# Shaping a nanobody against a rhodanese-like protein

Our target was a rhodanese-like domain-containing protein from Bacillota.

Target sequence: MGIFSNLFNRTDINTAVEEYRNNPGAYLIDVRTGPEYEAGHIEGSINVPLHSIHFIVNHVRDIEAPLYVYCQSGARSGQATSMIKEMGFKNVKNIGGVNRYKGTLVR

Starting nanobody, numbered sequentially: QVQLVESGGGLVQPGGSLRLSCAASGFTSSIISMGWYRQAPGKQRELVARFFTIDITIYADSVKGRFTISGDNAKNTVYLQMNSLKPEDTAVYYCNALELVLGPNVSLKSYWGQGTQVTVSS

Predicted structure:
């Protein structure tokens, strides 16, 4: 990584969701609250609220699986990414906030 | 004060077995997971197996079918049964516990044991 690593460290959410859709082994994780998720979320995402993040293991047992993590504005997804890595998952990407997602949300 | 105490490490020949134990003491809050990591010389620490209090277990691919983690939630103790040991399993094995800390900022607090040496050598 060159001198731009801090500026370009995180994948844009729109690009990241396309990556997820082209990778059948990947998971898209919405760490917002249940009510936020029910109000609209990215299609295919699994809701694992930050305050109960360890419940991710109900959905994902393979520590090598690519995990794409988003929240509303980006703050919670950064925290979640660190916590999920702490549990031993190897392939975790913070893709930021759904507020920057240009695609259609589902209910 | 939370403390993790490992036991059961040692020297074993290839194909042999060892059983590691890790007991947590001083817990006053919510531990949601306990597990084992290992670190060989010159390598990064890696997850071996992790037990969650919701009765779900995850394993590194390199140990599936050979290692079995189990737990006793009442005693805050986790065990690692290691069978069919290989020279590649040689490492210091560390017990880890995770506490879910709820508040304005949700976080995981990590506790580590001192490590126990496992050496697999012919």
């Amino acid at each position: 990584m060159g001198i731009f690593s801090n500026l370009f460290n995180r994948t844009d959410i729109n690009t990241a969701v396309e990556e997820y859709r082209n990778n059948p082994g990947a998971y898209l994780i919405d760490v917002r609250t249940g009510p936020e998720y029910e109000a609209g979320h990215i299609e295919g995402s699994i809701n694992v609220p930050l305050h109960s993040i360890h419940f991710i293991v109900n959905h994902v047992r393979d520590i090598e699986a690519p995990l794409y993590v988003y929240c509303q504005s980006g703050a919670r997804s950064g925290q979640a990414t660190s916590m999920i890595k702490e549990m031993g998952f190897k392939n975790v990407k913070n893709i930021g906030g759904v507020n920057r997602y240009k695609g259609t949300l589902v209910r | 004060q939370v403390q993790l105490v490992e036991s059961g490490g040692g020297l074993v020949q290839p194909g042999g077995s060892l059983r590691l134990s890790c007991a947590a003491s001083g817990f006053t809050s919510s531990i949601i997971s306990m597990g084992w990591y290992r670190q060989a010389p010159g390598k990064q620490r890696e997850l071996v197996a992790r037990f969650f209090t919701i009765d779900i277990t995850i394993y590194a691919d390199s140990v599936k079918g050979r290692f079995t983690i189990s737990g006793d939630n009442a005693k805050n103790t986790v065990y690692l049964q290691m069978n069919s040991l290989k020279p590649e399993d040689t490492a210091v094995y560390y017990c880890n516990a995770l506490e879910l800390v709820l508040g304005p900022n949700v976080s995981l607090k990590s506790y580590w044991g001192q490590g126990t040496q496992v050496t697999v050598s012919s």

Every structure and outcome here is a model's prediction, not an experimental measurement.

## 1. P104G

We began in the binder's CDR3, where P104 made no lasting contact with the target. Introducing P104G raised the predicted affinity, and this variant became the current lead.

Glycine made no lasting contact either, and the binder's L108 lost touch with target M87. So the contacts did not explain the gain, though a more flexible backbone may have helped the loop settle.

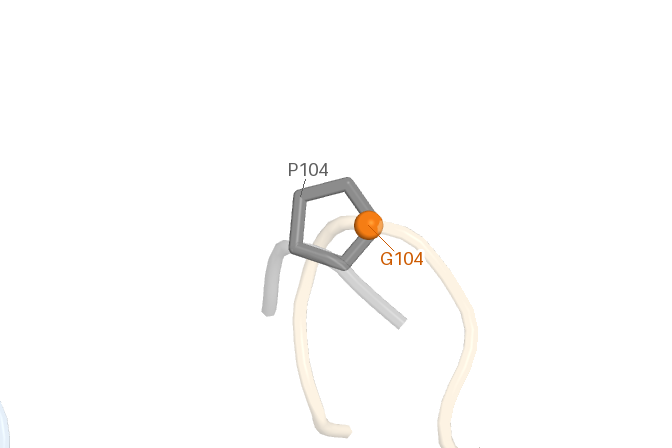
P104G, with no target residue near enough to draw; close-ups show old side chains in gray, new ones in orange and target residues in blue. Only one of the repeated predictions is pictured each time, with dashes for its possible hydrogen bonds; the discussion ignores those that don't recur across predictions.

## 2. D55G/L108F

The binder's D55, in CDR2, had no steady partner, while L108, in CDR3, rested against target M83. Variant D55G/L108F behaved as an improved binder in the model and took over as the current lead.

G55 remained unengaged, but F108 spread across target M83, E86 and M87. Meanwhile, binder I56 let go of target N58, and binder L102 of target H51. A broad aromatic ring plausibly suited the flexible, nonpolar methionines, although either substitution could have supplied the gain.

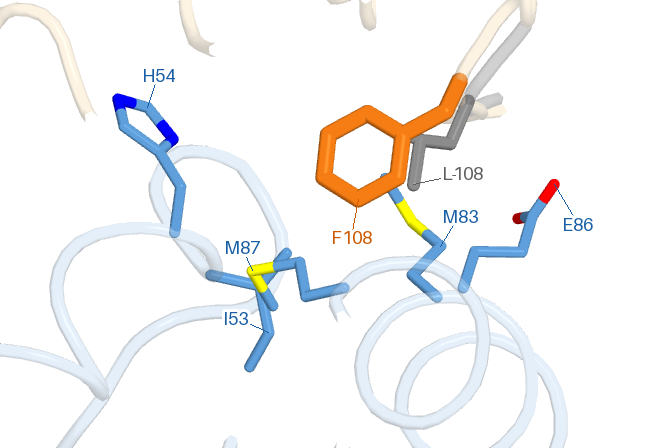
L108F near target M83, E86 and M87.

## 3. R50K/L100Y/F108M

In CDR2, the binder's R50 lay against target M87 and hydrogen-bonded to its backbone. In CDR3, L100 grazed target H51, H54 and M83, and F108 covered the methionine patch. The R50K/L100Y/F108M variant showed much poorer predicted binding.

The model could not place it reliably. Lysine's shorter reach or the loss of the ring at 108 may have mattered, but we could not separate the substitutions.

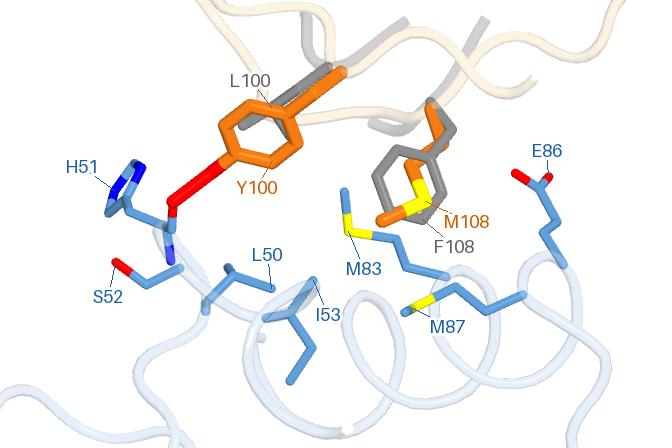
F108M and L100Y, with target L50 to I53, M83, E86 and M87.

## 4. I58A/Y59F/V106F

The binder's CDR2 met target R61 and I63 through I58, with Y59 brushing I63. Its CDR3 residue V106 nestled against target L50, H51 and M83 and made a backbone hydrogen bond to target Q79. Once I58A/Y59F/V106F was made, the predicted interaction was severely undermined.

No dependable arrangement emerged. Alanine may have left a gap, and phenylalanine may have crowded a site that fitted valine.

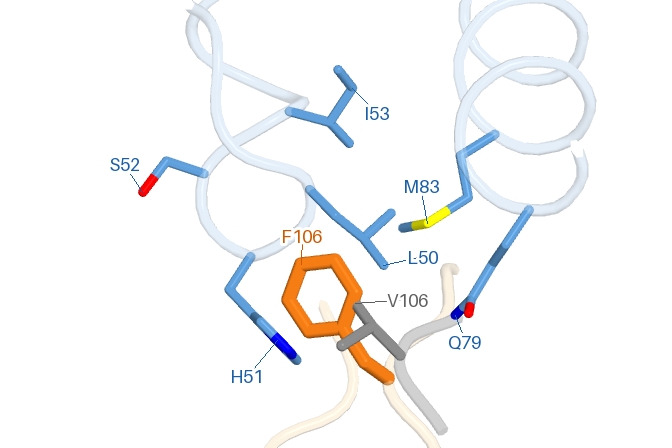
V106F among target L50, H51, Q79 and M83.

## 5. F108Y

Next came a single hydroxyl, added to the binder ring that lay over target M83, E86 and M87. Introducing F108Y sharply lowered the predicted affinity.

The model no longer settled on a binding mode, and this time just one substitution was responsible. A hydroxyl adds length and needs a hydrogen-bonding partner, so the likely reading is that this largely nonpolar site could not accommodate it.

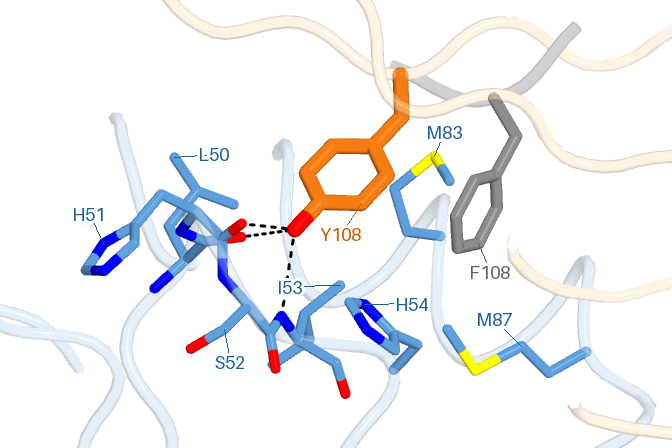
F108Y beside target I53, H54, M83 and M87.

## 6. Y59T/F108S

This variant replaced the binder's Y59, at the fringe of target I63, along with F108 on the methionines. Variant Y59T/F108S behaved as a badly compromised binder in the prediction.

The nanobody adopted a different pose, with S108 lying against target E18 and hydrogen-bonding to E18 and N22, while T59 found no steady partner. Notice that new hydrogen bonds did not make a better design. Losing the ring probably loosened the original site, though Y59T may have contributed.

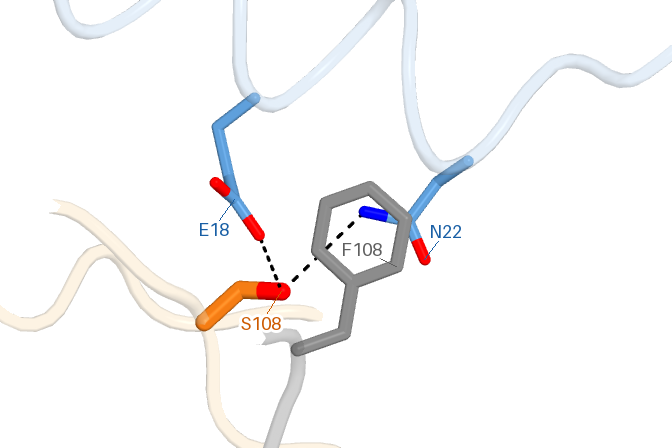
F108S with target E18 and N22, the old binder laid onto the new pose.

## 7. N105P/S107R

Back in CDR3, the binder's N105 only skimmed target Q79, and S107 only skimmed target M83. The N105P/S107R variant showed better predicted binding and became the current lead.

P105 had no persistent contact, R107 lightly touched target Q79 and M83, and binder L102 regained target H51. Since the new side chains did so little directly, the benefit may have come from loop shape, perhaps with proline restraining the backbone. Neither substitution was tested alone.

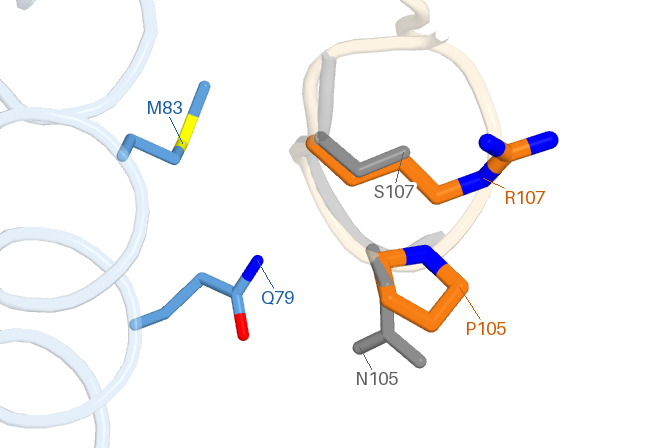
S107R and N105P near target Q79 and M83.

## 8. F52M/I54V/I56F

Here the binder's CDR2 changed around target V57. F52 touched target H54, V57 and M87; I54 touched target F55 and V57; and I56 touched target V57 and R61. Once F52M/I54V/I56F was made, the modelled interaction was greatly weakened.

M52 kept only M87 and V54 only F55, while F56 retained its partners. In the framework, binder Y37 lost its hydrogen bond to the target's E86 backbone, and binder L47 came away from target I63 and G88. Apparently, staying hydrophobic was not enough when the shapes changed.

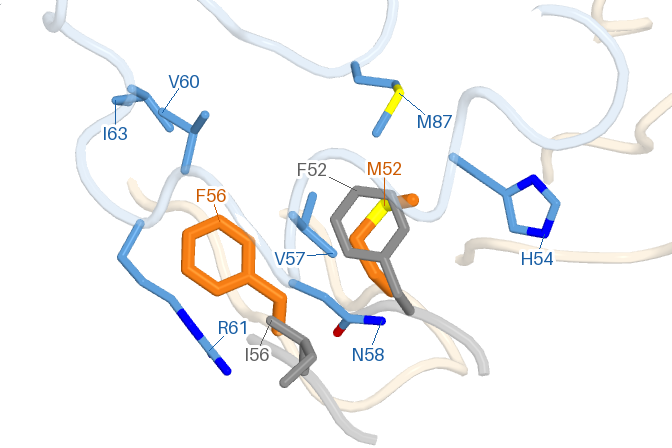
I56F and F52M with target H54, V57, R61 and M87.

## 9. I32E/L102Q/R107V

The binder's I32, in CDR1, leaned on target H54. In CDR3, L102 leaned on target H51, and R107 grazed target Q79 and M83. Introducing I32E/L102Q/R107V lowered the predicted affinity by a wide margin.

E32 and V107 kept the old contacts, but Q102 scarcely reached H51. Binder F108 picked up target I53, yet binder I54 lost target V57 and binder V106 lost target L50. Polar replacements may have been poor partners for the histidine ring faces, although R107V could also have hurt.

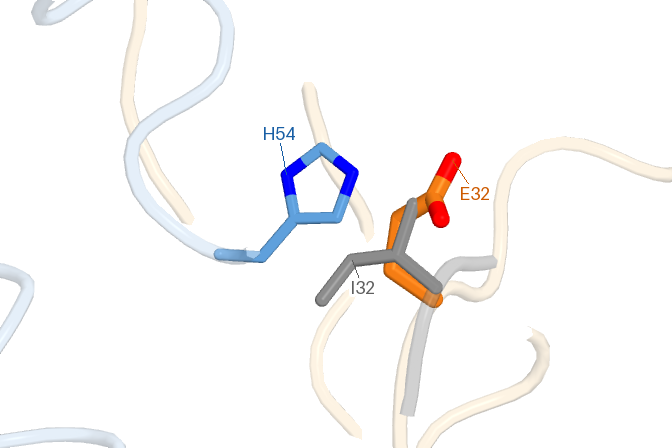
I32E beside target H54.

## 10. I56V

This substitution trimmed one carbon from the binder's I56, which sat against target V57 and R61 in the CDR2 patch. Variant I56V behaved as a binder roughly equivalent to the current lead in the model, and was not carried forward.

Valine kept the same partners, suggesting that a compact, branched hydrophobe was enough here.

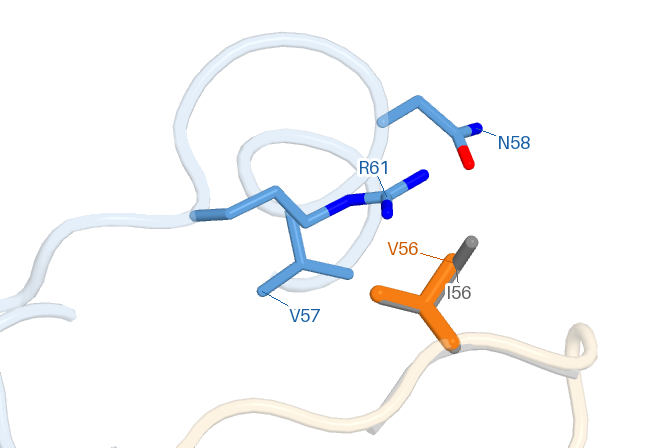
I56V with target V57, N58 and R61.

## 11. I32V/T57A/E99K

These substitutions spanned all three binder loops. I32 rested on target H54, T57 just reached target R61, and E99 had no stable contact. The I32V/T57A/E99K variant showed better predicted binding and was adopted as the current lead.

V32 stayed on H54, A57 still grazed R61, and K99 remained unengaged, while binder I56 recovered target N58. Such small contact changes did not single out a cause. The charge reversal might have suited target acids such as E86, but no salt bridge appeared.

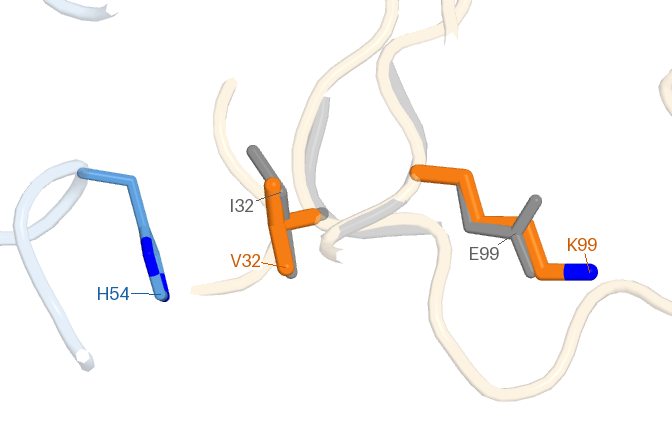
I32V and E99K, with target H54.

## 12. I54D/L98F

The binder's I54, in CDR2, lay against target F55 and V57, and its L98, in CDR3, against target M87. Once I54D/L98F was made, the predicted interaction was strongly undermined.

D54 made only glancing contact with target F55, V57 and N58. F98 touched target E86 and M87, but binder R50 lost its hydrogen bond to the M87 backbone. A carboxylate was probably ill-suited to the nonpolar patch, and the larger ring may have disturbed R50.

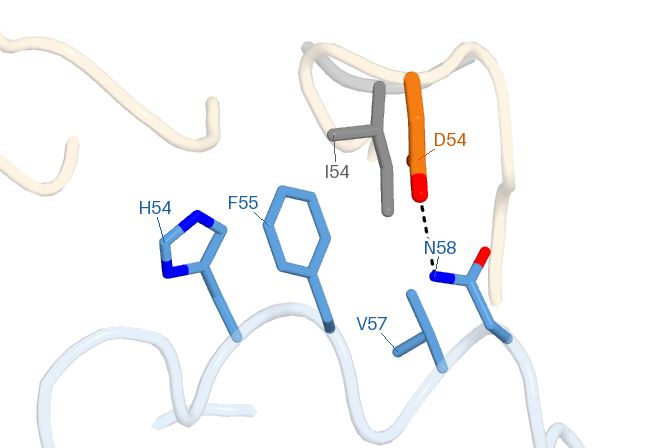
I54D facing target H54, F55, V57 and N58.

## 13. R50D/Y59G/L98V

Binder R50 and L98 both touched target M87, with R50 also bonding to its backbone, while binder Y59 brushed target I63. Introducing R50D/Y59G/L98V drastically lowered the predicted affinity.

The model found no convincing placement. Aspartate cannot donate arginine's hydrogen bond and might have been repelled by target E86, although the smaller residues at 59 and 98 could have shared the blame.

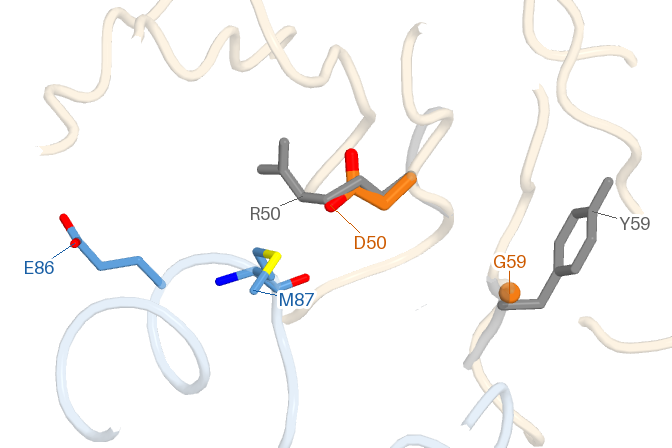
R50D and Y59G with target E86 and M87, the variant laid onto the earlier design's pose.

## 14. A57S/L98I

The binder's A57 sat at the edge of target R61, and L98 pressed against target M87. Variant A57S/L98I behaved as a weaker binder in the prediction.

S57 grazed R61 just as alanine had, but I98 now hardly reached M87. Isoleucine branches closer to the backbone than leucine, which may have cost it that contact, though A57S was not ruled out.

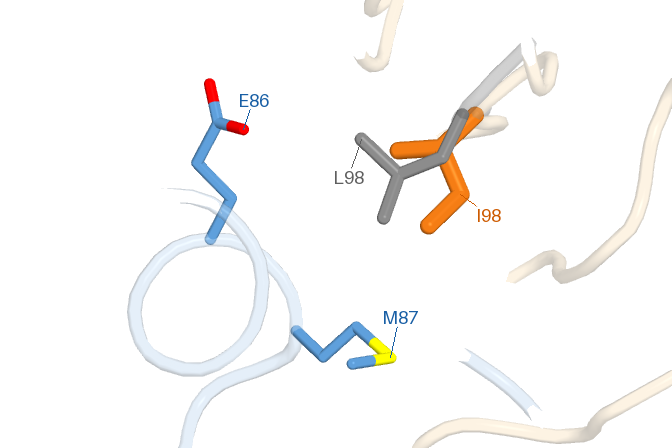
L98I near target E86 and M87.

## 15. I56Y/L100S/F108Y

Binder I56 met target V57, N58 and R61, binder L100 skimmed target H51, H54 and M83, and binder F108 covered target M83, E86 and M87. The I56Y/L100S/F108Y variant showed far poorer predicted binding.

Its position on the target was uncertain. Because F108Y alone had done the same to an earlier lead, we learned little about the other two substitutions.

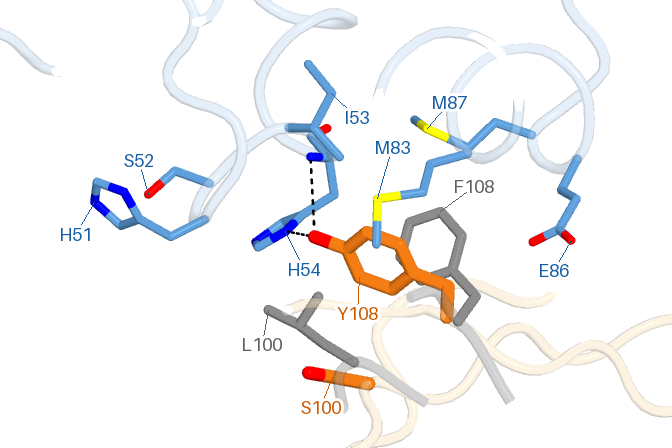
F108Y and L100S with target H51, H54, M83, E86 and M87.

## 16. F52D

The binder's F52, in CDR2, bridged two target helices, touching H54 and V57 on one and M87 on the other. Once F52D was made, the predicted interaction was profoundly undermined.

No trustworthy complex emerged from this single substitution. Presumably, a short, charged side chain both left the space unfilled and paid a penalty for shedding water among nonpolar neighbours.

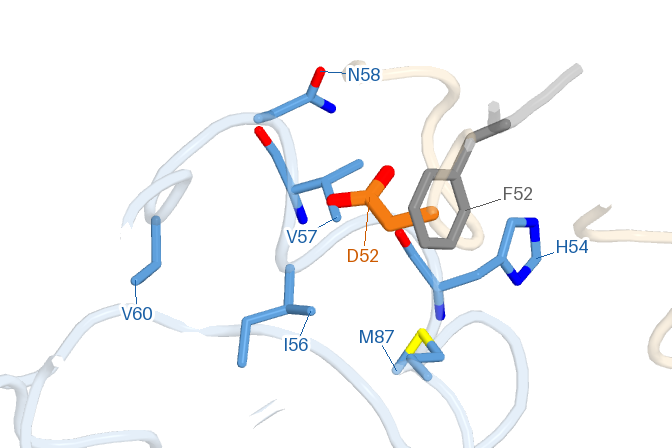
F52D with target H54, V57 and M87, the variant laid onto the earlier design's pose.

## 17. L102F/V106A/F108I

In the binder's CDR3, L102 touched target H51; V106 touched target L50, H51 and M83 and backbone-bonded to Q79; and F108 spanned target M83, E86 and M87. Introducing L102F/V106A/F108I greatly lowered the predicted affinity.

The model could not dock this variant with confidence. Shrinking both residues that covered M83 probably left too little packing, though the bulkier F102 may also have interfered.

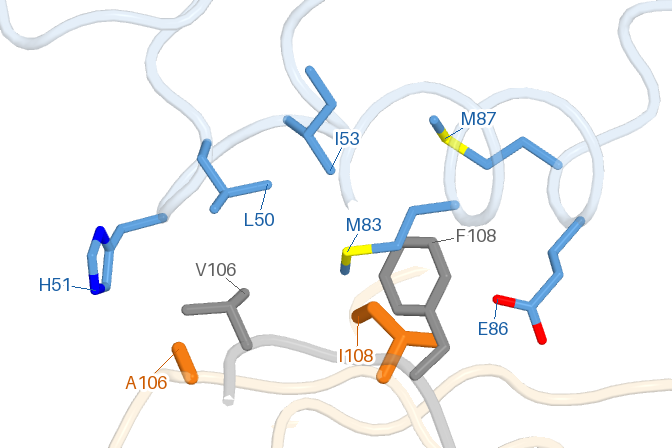
F108I and V106A with target L50, H51, M83 and M87, the variant laid onto the earlier design's pose.

## The overall best design

The best design was variant 11, which carried I32V/D55G/T57A/E99K/P104G/N105P/S107R/L108F. Its predicted binding was far better than that of the starting nanobody, and its interface was modelled with confidence.

Final sequence: QVQLVESGGGLVQPGGSLRLSCAASGFTSSIVSMGWYRQAPGKQRELVARFFTIGIAIYADSVKGRFTISGDNAKNTVYLQMNSLKPEDTAVYYCNALKLVLGGPVRFKSYWGQGTQVTVSS

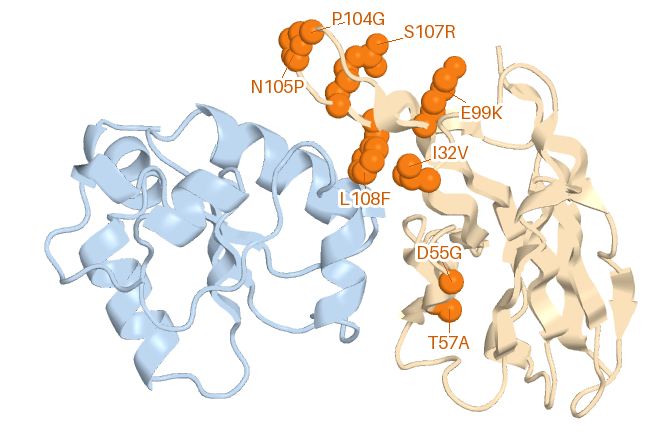
The final complex, with the target pale blue, the binder pale orange and side chains that differ from the start as orange spheres.

## What this target wants from a binder

The predictions favored well-fitted nonpolar side chains over the target's helices. The clearest cases were binder F52, bridging target H54, V57 and M87, and binder F108, covering target M83, E86 and M87. Aspartate at 52 and tyrosine at 108 were each very costly alone.

Around those rings, the favored binder kept aliphatic residues, although most of this evidence came from combined substitutions. I54 met target F55 and V57, L98 met target M87, and V106 met target L50, H51 and M83. V32 and L102 lay against target H54 and H51, respectively, and position 56 accepted isoleucine or valine. Binder L47 and I58 covered the target loops around I63.

Polar contacts worth keeping were the hydrogen bonds from binder Y37 and R50 to the target backbone at E86 and M87, and from the binder's V106 backbone to target Q79. Binder D61 remained near the like-charged target D62 and E64, and was never varied.

So the predictions argued against putting charge on the nonpolar patches or reshaping several packed residues together. They favored keeping that core and adjusting its surroundings, where G104 helped on its own and P105/R107 helped as a pair.